Tuning an antibody Fv against a YCII-related domain protein

The target is a YCII-related domain-containing protein from an Intrasporangiaceae bacterium. The site combines a helical face with nearby loops and a patch of strands rich in glycine and hydrophobic residues.

Target sequence: MPHYLLSVHHGDDNALPPGVDPESVYAAVEAFNQRLVEEGSMVFAGGLMPASTARLAHRGGEVTEGPKVQADEYMGGFWVVDVPDDQAALELAKAAVATGCSWAIEVRPFQAM

Starting Fv: VH: QVQLVQSGAEVKKPGSSVKVSCKASGGEFNNKVISWVRQAPGQGLEWMGWIVIFNGITNYAQKFQGRVIITADESSNTAYMELNSLKSEDTAVYYCAKIVYEGENIFSLDYARWFDIWGQGTMVTVSS VL: DIVLTQTPLSLPVSLGDQASISCRSSQSLLLSNGNNLLHWYLQKPGQSPKLLIYKASDRASGVPDRFSGSGSGTDFTLKISRVEAEDLGVYFCSQSLSISNYTFGAGTKLELK

Here is the predicted structure of the unmutated complex.
Amino acid sequence: MPHYLLSVHHGDDNALPPGVDPESVYAAVEAFNQRLVEEGSMVFAGGLMPASTARLAHRGGEVTEGPKVQADEYMGGFWVVDVPDDQAALELAKAAVATGCSWAIEVRPFQAM
Amino acid sequence: QVQLVQSGAEVKKPGSSVKVSCKASGGEFNNKVISWVRQAPGQGLEWMGWIVIFNGITNYAQKFQGRVIITADESSNTAYMELNSLKSEDTAVYYCAKIVYEGENIFSLDYARWFDIWGQGTMVTVSS
Amino acid sequence: DIVLTQTPLSLPVSLGDQASISCRSSQSLLLSNGNNLLHWYLQKPGQSPKLLIYKASDRASGVPDRFSGSGSGTDFTLKISRVEAEDLGVYFCSQSLSISNYTFGAGTKLELK
């Protein structure tokens, strides 16, 4: 089955959407992760350090600080899921956004390996 | 400063259902994670399930799967526990309790969690 | 299910005594970050349980320092350095390792001789 990236984007310092109780979001995301594992859909999941910790390695060997693109939100974490098709991936993304973890979940299929 | 206030005692016949409410108030957020725990007379504590009030996500103890339905009304910050097909063994005090989560971000694999605030309990008596 | 075994089940004391209560888990409760998901509650007669100790050793707000928790992994202890009348009741240990598997010990009744 194809793989999809479901990505979470947050504001500065990985801030959750305002007005949402963080403990409730943690519980909901744990339950969502448990569902993915039980269904066999979970390939990998991970949180990222804030975009302020990013570095760029340039041609010629220079390393600079900062995210590649300045933005209002940055990727804060992701799931890689193994599901049959786009519709299944979007169903999981709808469940993910319902946790309150992000305003939206970006869904991108992986290229064939 | 979170408070949990439960509905009053109930007397039920075998085979019937009971629905207990738990209203959460106080603290910085009105949305809570609410667990249900029961205690038969002279017995220990038995976890039944929990709900995330704002989105209705639930998790149930295997023993109660299929008999218990936990619901919430986000607008009133209230959780409900309904136990069906009551037997005399279901006679107990039913508690709601708030779960605290401690973690840094949404992808922590190592959240700490515990029950910190308990409701006053609701006695449910099942007798013929 | 994770089984928690408390000993003793009944602990008769005189006021001013030191008391010690054991909780043994059928599985390790230690997370990779060093936290132990073992908690202690006191239930006084006619009351709901109240949190005493969380994460094995952390006192809840308002809990006197005569209460201390210790242990790691599978073996945990609650100690009361000098028992007062208000400490009488039933003590429960509880574990929260899995979001779908919360369990409690059978309880230890602390009572006057």

HC and LC mark the binder's heavy and light chains, and residues without either label are the target's. Numbering runs sequentially along each chain. All structures and outcomes here come from computation, not from an assay. Each variant is compared with the baseline, the best design up to that point.

Variant 1. The swaps are HC valine 100 to alanine and HC tyrosine 101 to glutamate, both in CDR-H3. The valine grazes Glu23, while the tyrosine lies against Glu23, Tyr26 and Ala27 and hydrogen bonds to Glu23 through its backbone. Computed binding goes down sharply, and no reliable complex emerges. Replacing a ring with a negative charge near Glu23 and Glu30 is a likely cause, though the swaps are not separated.

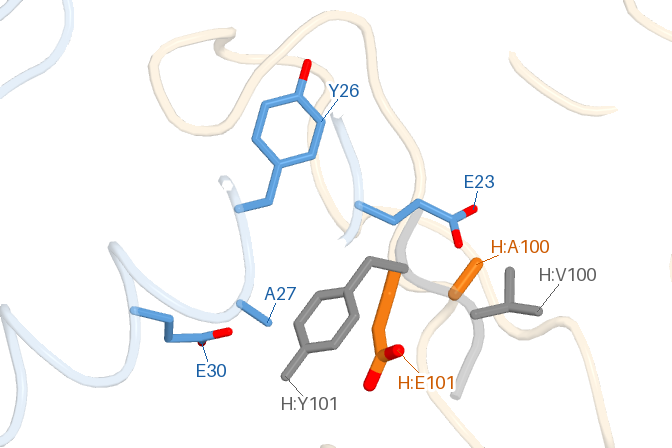
HC tyrosine 101 to glutamate and HC valine 100 to alanine beside Glu23, Tyr26, Ala27 and Glu30, with old side chains gray, new ones orange and target residues blue. Only one of the repeated predictions is pictured each time, with dashes for its possible hydrogen bonds; some don't hold up in repeat predictions, and the text doesn't count them.

Variant 2. HC lysine 32 to methionine comes with HC phenylalanine 107 to tyrosine. The CDR-H1 lysine brushes Asp21 and Ser24, and the CDR-H3 phenylalanine nestles against Val8, Ala45, Gly46, Gly47, Gly77, Phe78 and Trp79. This is a far poorer predicted binder, with no dependable placement. Burying a hydroxyl in that nonpolar patch may be costly, although the methionine could also contribute.

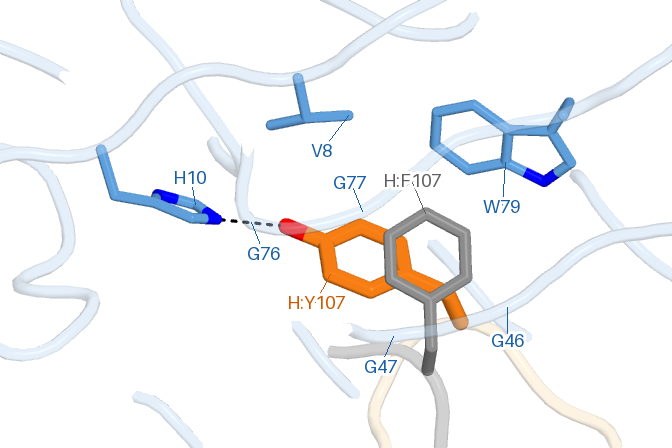
HC phenylalanine 107 to tyrosine among Val8, His10, Gly47, Gly77 and Trp79.

Variant 3. This pairs HC phenylalanine 29 to tryptophan with HC tyrosine 111 to alanine. The CDR-H1 phenylalanine rests on Asp21 and Pro22, and the CDR-H3 tyrosine covers Tyr26 and Glu30. The calculation strongly disfavors the pair and leaves the binding geometry uncertain. Crowding at the start of the helix, lost packing farther along it, or both could be responsible.

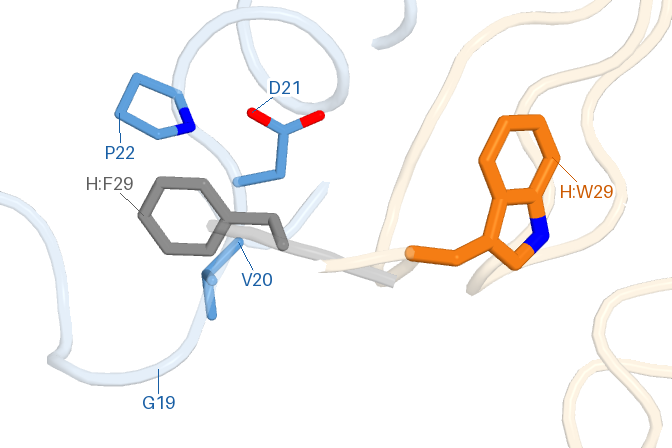
HC phenylalanine 29 to tryptophan, laid onto the baseline pose near Gly19, Val20, Asp21 and Pro22.

Variant 4. The lone swap is HC phenylalanine 54 to histidine, at a CDR-H2 position touching Ser24. Computed binding goes down steeply, and the Fv cannot be placed with confidence. A smaller, more polar ring may pack less well, but so modest a contact hardly explains the size of the drop.

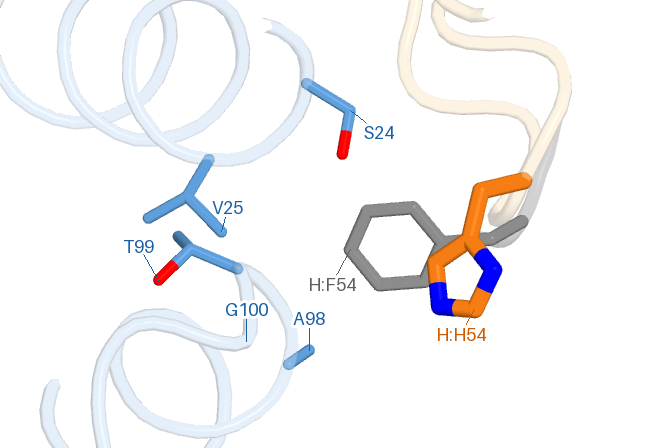
HC phenylalanine 54 to histidine near Ser24, Val25, Ala98 and Thr99.

Variant 5. LC serine 100 to arginine changes a CDR-L3 residue that just reaches Gln34. Computed binding is about the same, so the serine stays. The arginine forms a salt bridge with Glu38, and HC Trp50 now meets Ala27. At the rim of an interface, a charge pair may only repay the cost of shedding water and ordering a long side chain.

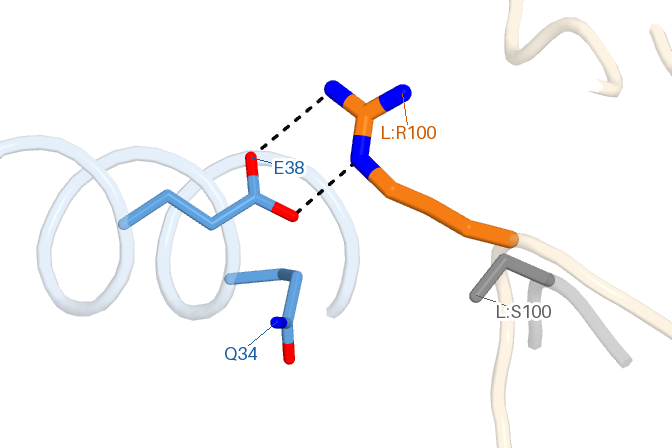
LC serine 100 to arginine with Gln34 and Glu38.

Variant 6. HC valine 52 to isoleucine accompanies HC tyrosine 101 to tryptophan. The CDR-H2 valine touches Ser24, and the tyrosine spans Glu23, Tyr26 and Ala27. The result is a better predicted binder and becomes the baseline. HC Ile52 reaches Ser24, Ala27 and Ala28, while HC Trp101 keeps the tyrosine's contacts and adds a hydrogen bond to Glu30. The HC Asn31 backbone also bonds to Ser24, though HC Val33 loses Ala27 and HC Ile57 loses Ala28. Larger side chains plausibly fill the space over the helix's small residues, but neither swap can claim the gain alone.

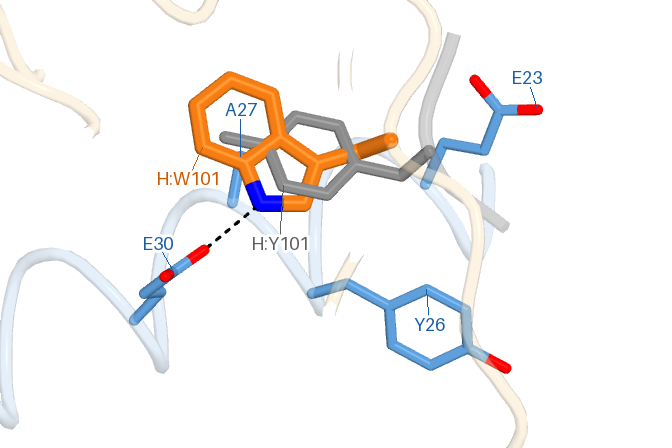
HC tyrosine 101 to tryptophan beside Glu23, Tyr26, Ala27 and Glu30.

Variant 7. Here the swaps are HC asparagine 55 to glutamine and HC leucine 109 to valine. The CDR-H2 asparagine hydrogen bonds to the Ala98 backbone, and the CDR-H3 leucine has no lasting target contact. Computed binding goes up, and both are carried forward. HC Gln55 lies against Thr99 and bonds to its backbone, while HC Val109 still makes no consistent contact. HC Asn31 now engages Ser24 with its side chain, HC Ile57 regains Ala28, and HC Phe54 leaves Val20 and Thr99. Glutamine's longer reach may help, though an indirect effect of the valine on loop shape is also possible.

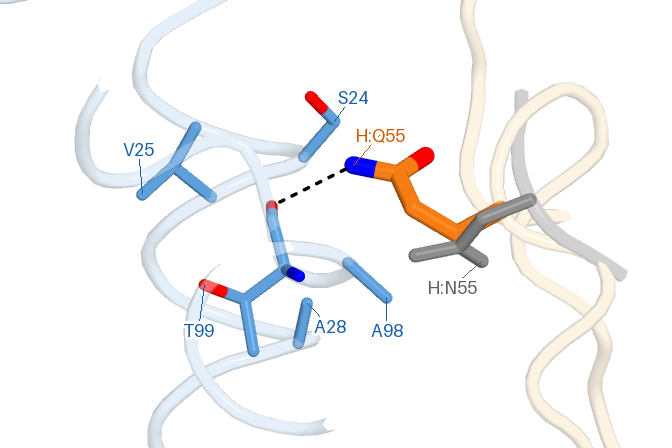
HC asparagine 55 to glutamine near Ser24, Ala28, Ala98 and Thr99.

Variant 8. HC phenylalanine 29 to tyrosine is combined with HC isoleucine 57 to methionine. The phenylalanine now sits on Val20, Asp21 and Pro22, and the CDR-H2 isoleucine on Ala28. This variant is disfavored by the calculation. The tyrosine keeps the same partners and the methionine adds Ala31, but HC Asn31 loses Ser24 and HC Ile106 loses Val25. Those losses may outweigh the added packing.

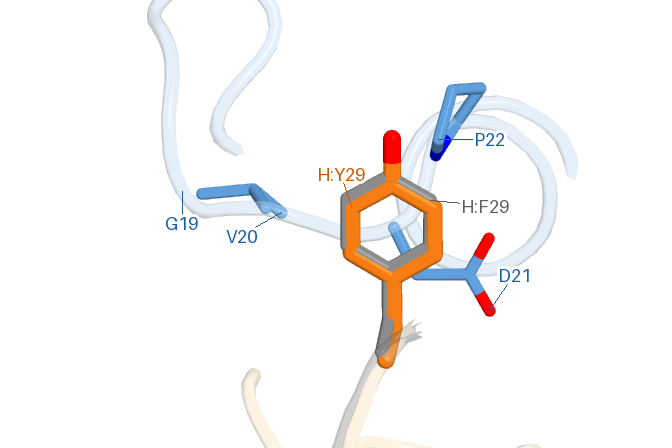
HC phenylalanine 29 to tyrosine beside Gly19, Val20, Asp21 and Pro22.

Variant 9. HC phenylalanine 29 to tyrosine now comes with HC lysine 98 to alanine. The ring contacts Val20, Asp21 and Pro22, while the lysine, at the base of CDR-H3, skims Glu23. Computed binding goes down. Neither new residue holds a target contact, HC Asn31 loses Ser24, and HC Trp101 stops packing against Glu23. HC Phe54 picks up Val20 and HC Gln55 picks up Ser24, suggesting a shifted fit that either swap could cause.

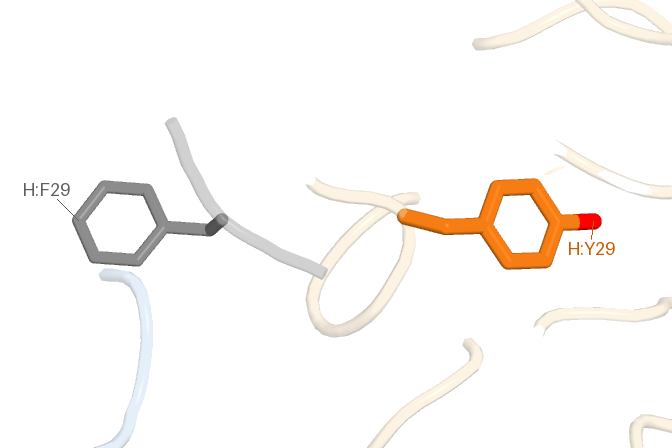
HC phenylalanine 29 to tyrosine, with the old binder laid onto the new pose.

Variant 10. HC tyrosine 111 to glycine changes the residue covering Tyr26 and Glu30. It gives a poorer predicted binder. The glycine makes no stable contact, and HC Asn31 releases Ser24 as HC Gln55 moves onto Ser24 and Ala28. The ring's packing probably matters, and glycine may also loosen the loop.

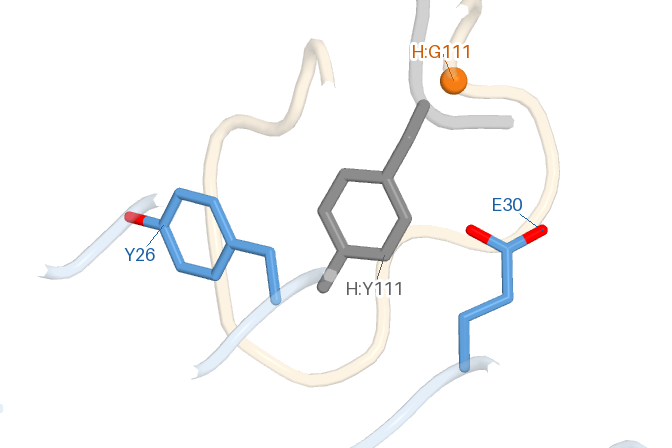
HC tyrosine 111 to glycine with Tyr26 and Glu30.

Variant 11. LC isoleucine 99 to methionine alters a CDR-L3 residue lying against Glu30, Ala31 and Gln34. The calculation favors it, and it joins the baseline. The methionine touches the same residues, so the contacts do not explain the gain. Its flexible, unbranched side chain may simply settle more comfortably on the helix.

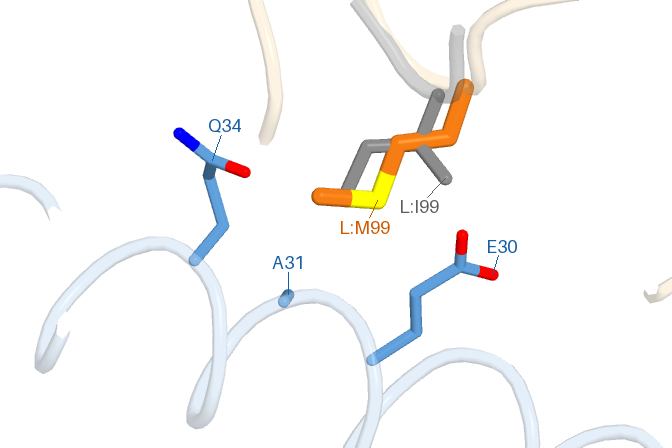
LC isoleucine 99 to methionine beside Glu30, Ala31 and Gln34.

Variant 12. Both swaps lie in CDR-H3: HC glutamate 104 to aspartate and HC phenylalanine 107 to tyrosine. The glutamate's backbone bonds to Tyr26, and the phenylalanine occupies the strand patch. Computed binding goes down. HC Asp104 only grazes Tyr26. HC Tyr107 hydrogen bonds to His10 and the backbones of Gly76 and Gly77, but gives up Val8, Ala45, Gly46, Phe78 and Trp79. HC Ile106 also loses Val8, and HC Gln55 replaces HC Asn31 at Ser24. The new polar bonds seem not to repay the lost packing, though the aspartate may share the blame.

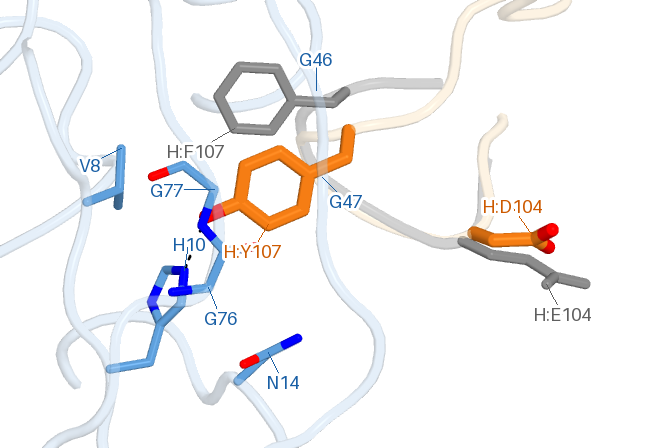
HC phenylalanine 107 to tyrosine and HC glutamate 104 to aspartate, with Val8, His10, Gly47, Gly76 and Gly77.

Variant 13. HC asparagine 31 to arginine replaces the CDR-H1 residue that touches and hydrogen bonds to Ser24. This is a much poorer predicted binder. The arginine bonds to the Gly19 backbone instead, and salt bridges form from HC Lys32 to Asp21 and from HC Lys98 to Glu23. Meanwhile HC Phe29 loses Pro22 and HC Glu104 loses its bond to Tyr26. The long side chain likely disturbs a close fit that the charge pairs cannot replace.

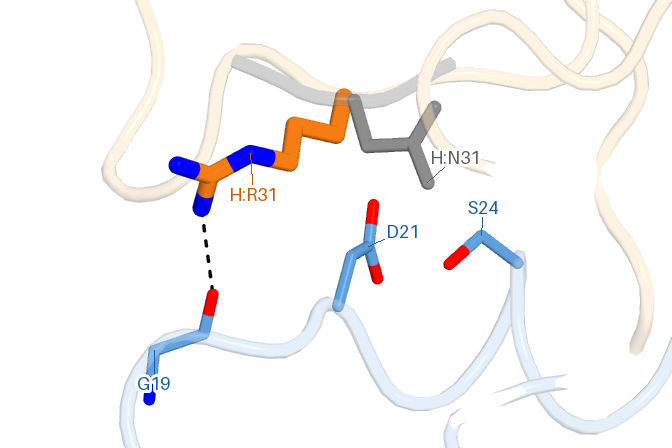
HC asparagine 31 to arginine near Gly19, Asp21 and Ser24.

Variant 14. HC tyrosine 111 to glycine is tried on the baseline carrying LC Met99, where the ring still covers Tyr26 and Glu30. It is heavily disfavored by the calculation. Again the glycine holds no contact and Ser24 passes from HC Asn31 to HC Gln55, while HC Phe54 gains Val20. Lost ring packing remains the likely cause, but the contacts do not show why the penalty is larger here.

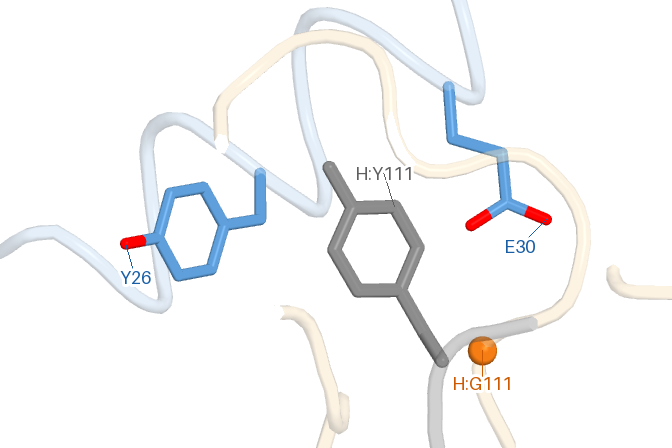
HC tyrosine 111 to glycine beside Tyr26 and Glu30.

Variant 15. HC isoleucine 52 to valine is paired with HC tryptophan 101 to phenylalanine. The isoleucine covers Ser24, Ala27 and Ala28, and the tryptophan lies along Glu23, Tyr26 and Ala27 while bonding to Glu23 and Glu30. Computed binding goes down a long way, with no trustworthy pose to inspect. Both side chains shrink, and a phenyl ring cannot donate the hydrogen bond to Glu30, so either swap could contribute.

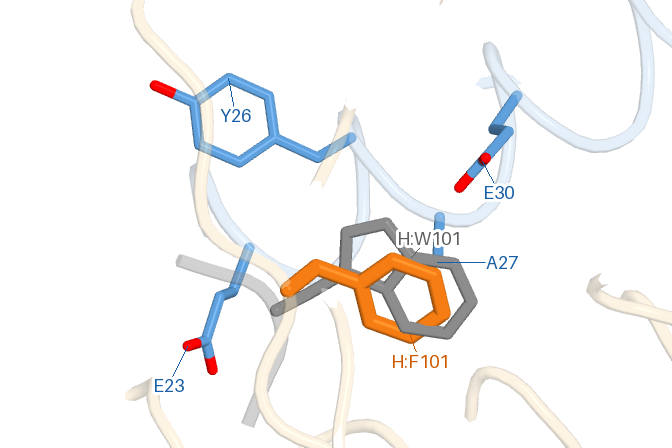
HC tryptophan 101 to phenylalanine with Glu23, Tyr26, Ala27 and Glu30.

The best design overall is variant 11, a far better predicted binder than the start, with a confidently modelled interface. It carries HC Ile52, HC Gln55, HC Trp101, HC Val109 and LC Met99.

Final Fv: VH: QVQLVQSGAEVKKPGSSVKVSCKASGGEFNNKVISWVRQAPGQGLEWMGWIIIFQGITNYAQKFQGRVIITADESSNTAYMELNSLKSEDTAVYYCAKIVWEGENIFSVDYARWFDIWGQGTMVTVSS VL: DIVLTQTPLSLPVSLGDQASISCRSSQSLLLSNGNNLLHWYLQKPGQSPKLLIYKASDRASGVPDRFSGSGSGTDFTLKISRVEAEDLGVYFCSQSLSMSNYTFGAGTKLELK

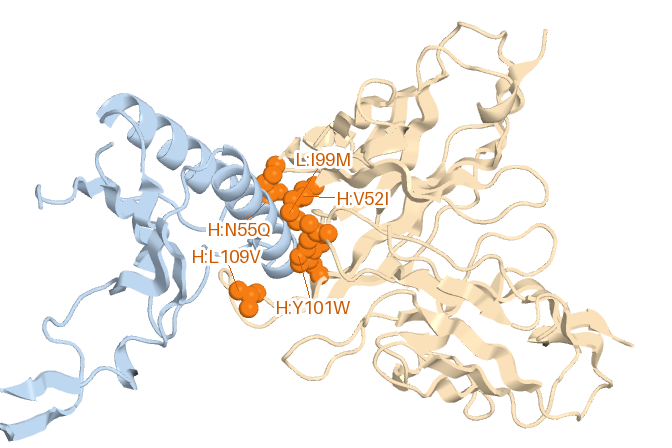
The final complex, with the target pale blue, the binder pale orange and side chains that differ from the start as orange spheres.

On this target, the predictions favor covering the helix with aromatic and hydrophobic side chains: HC Trp101 and HC Tyr111 around Tyr26 and Glu30, HC Ile52 and HC Ile57 at Ala28, and LC Met99 by Ala31 and Gln34. Of the retained swaps, only the methionine is tested alone. HC Phe107 supplies a nonpolar ring for the strand patch, with HC Ile106 beside it, and HC Phe29 covers the loop entering the helix. The favored design also places amides at HC Asn31 for Ser24 and HC Gln55 for the Thr99 backbone, and keeps the salt bridge from HC Arg113 to Glu30.

The predictions argue against glycine at HC 111, arginine at HC 31 and, at least in the starting design, histidine at HC 54. Paired swaps also cast doubt on tyrosine at HC 107, larger rings at HC 29, and glutamate or phenylalanine at HC 101. Extra hydrogen bonds or salt bridges are not enough to raise computed binding here, particularly when close packing is lost along the way.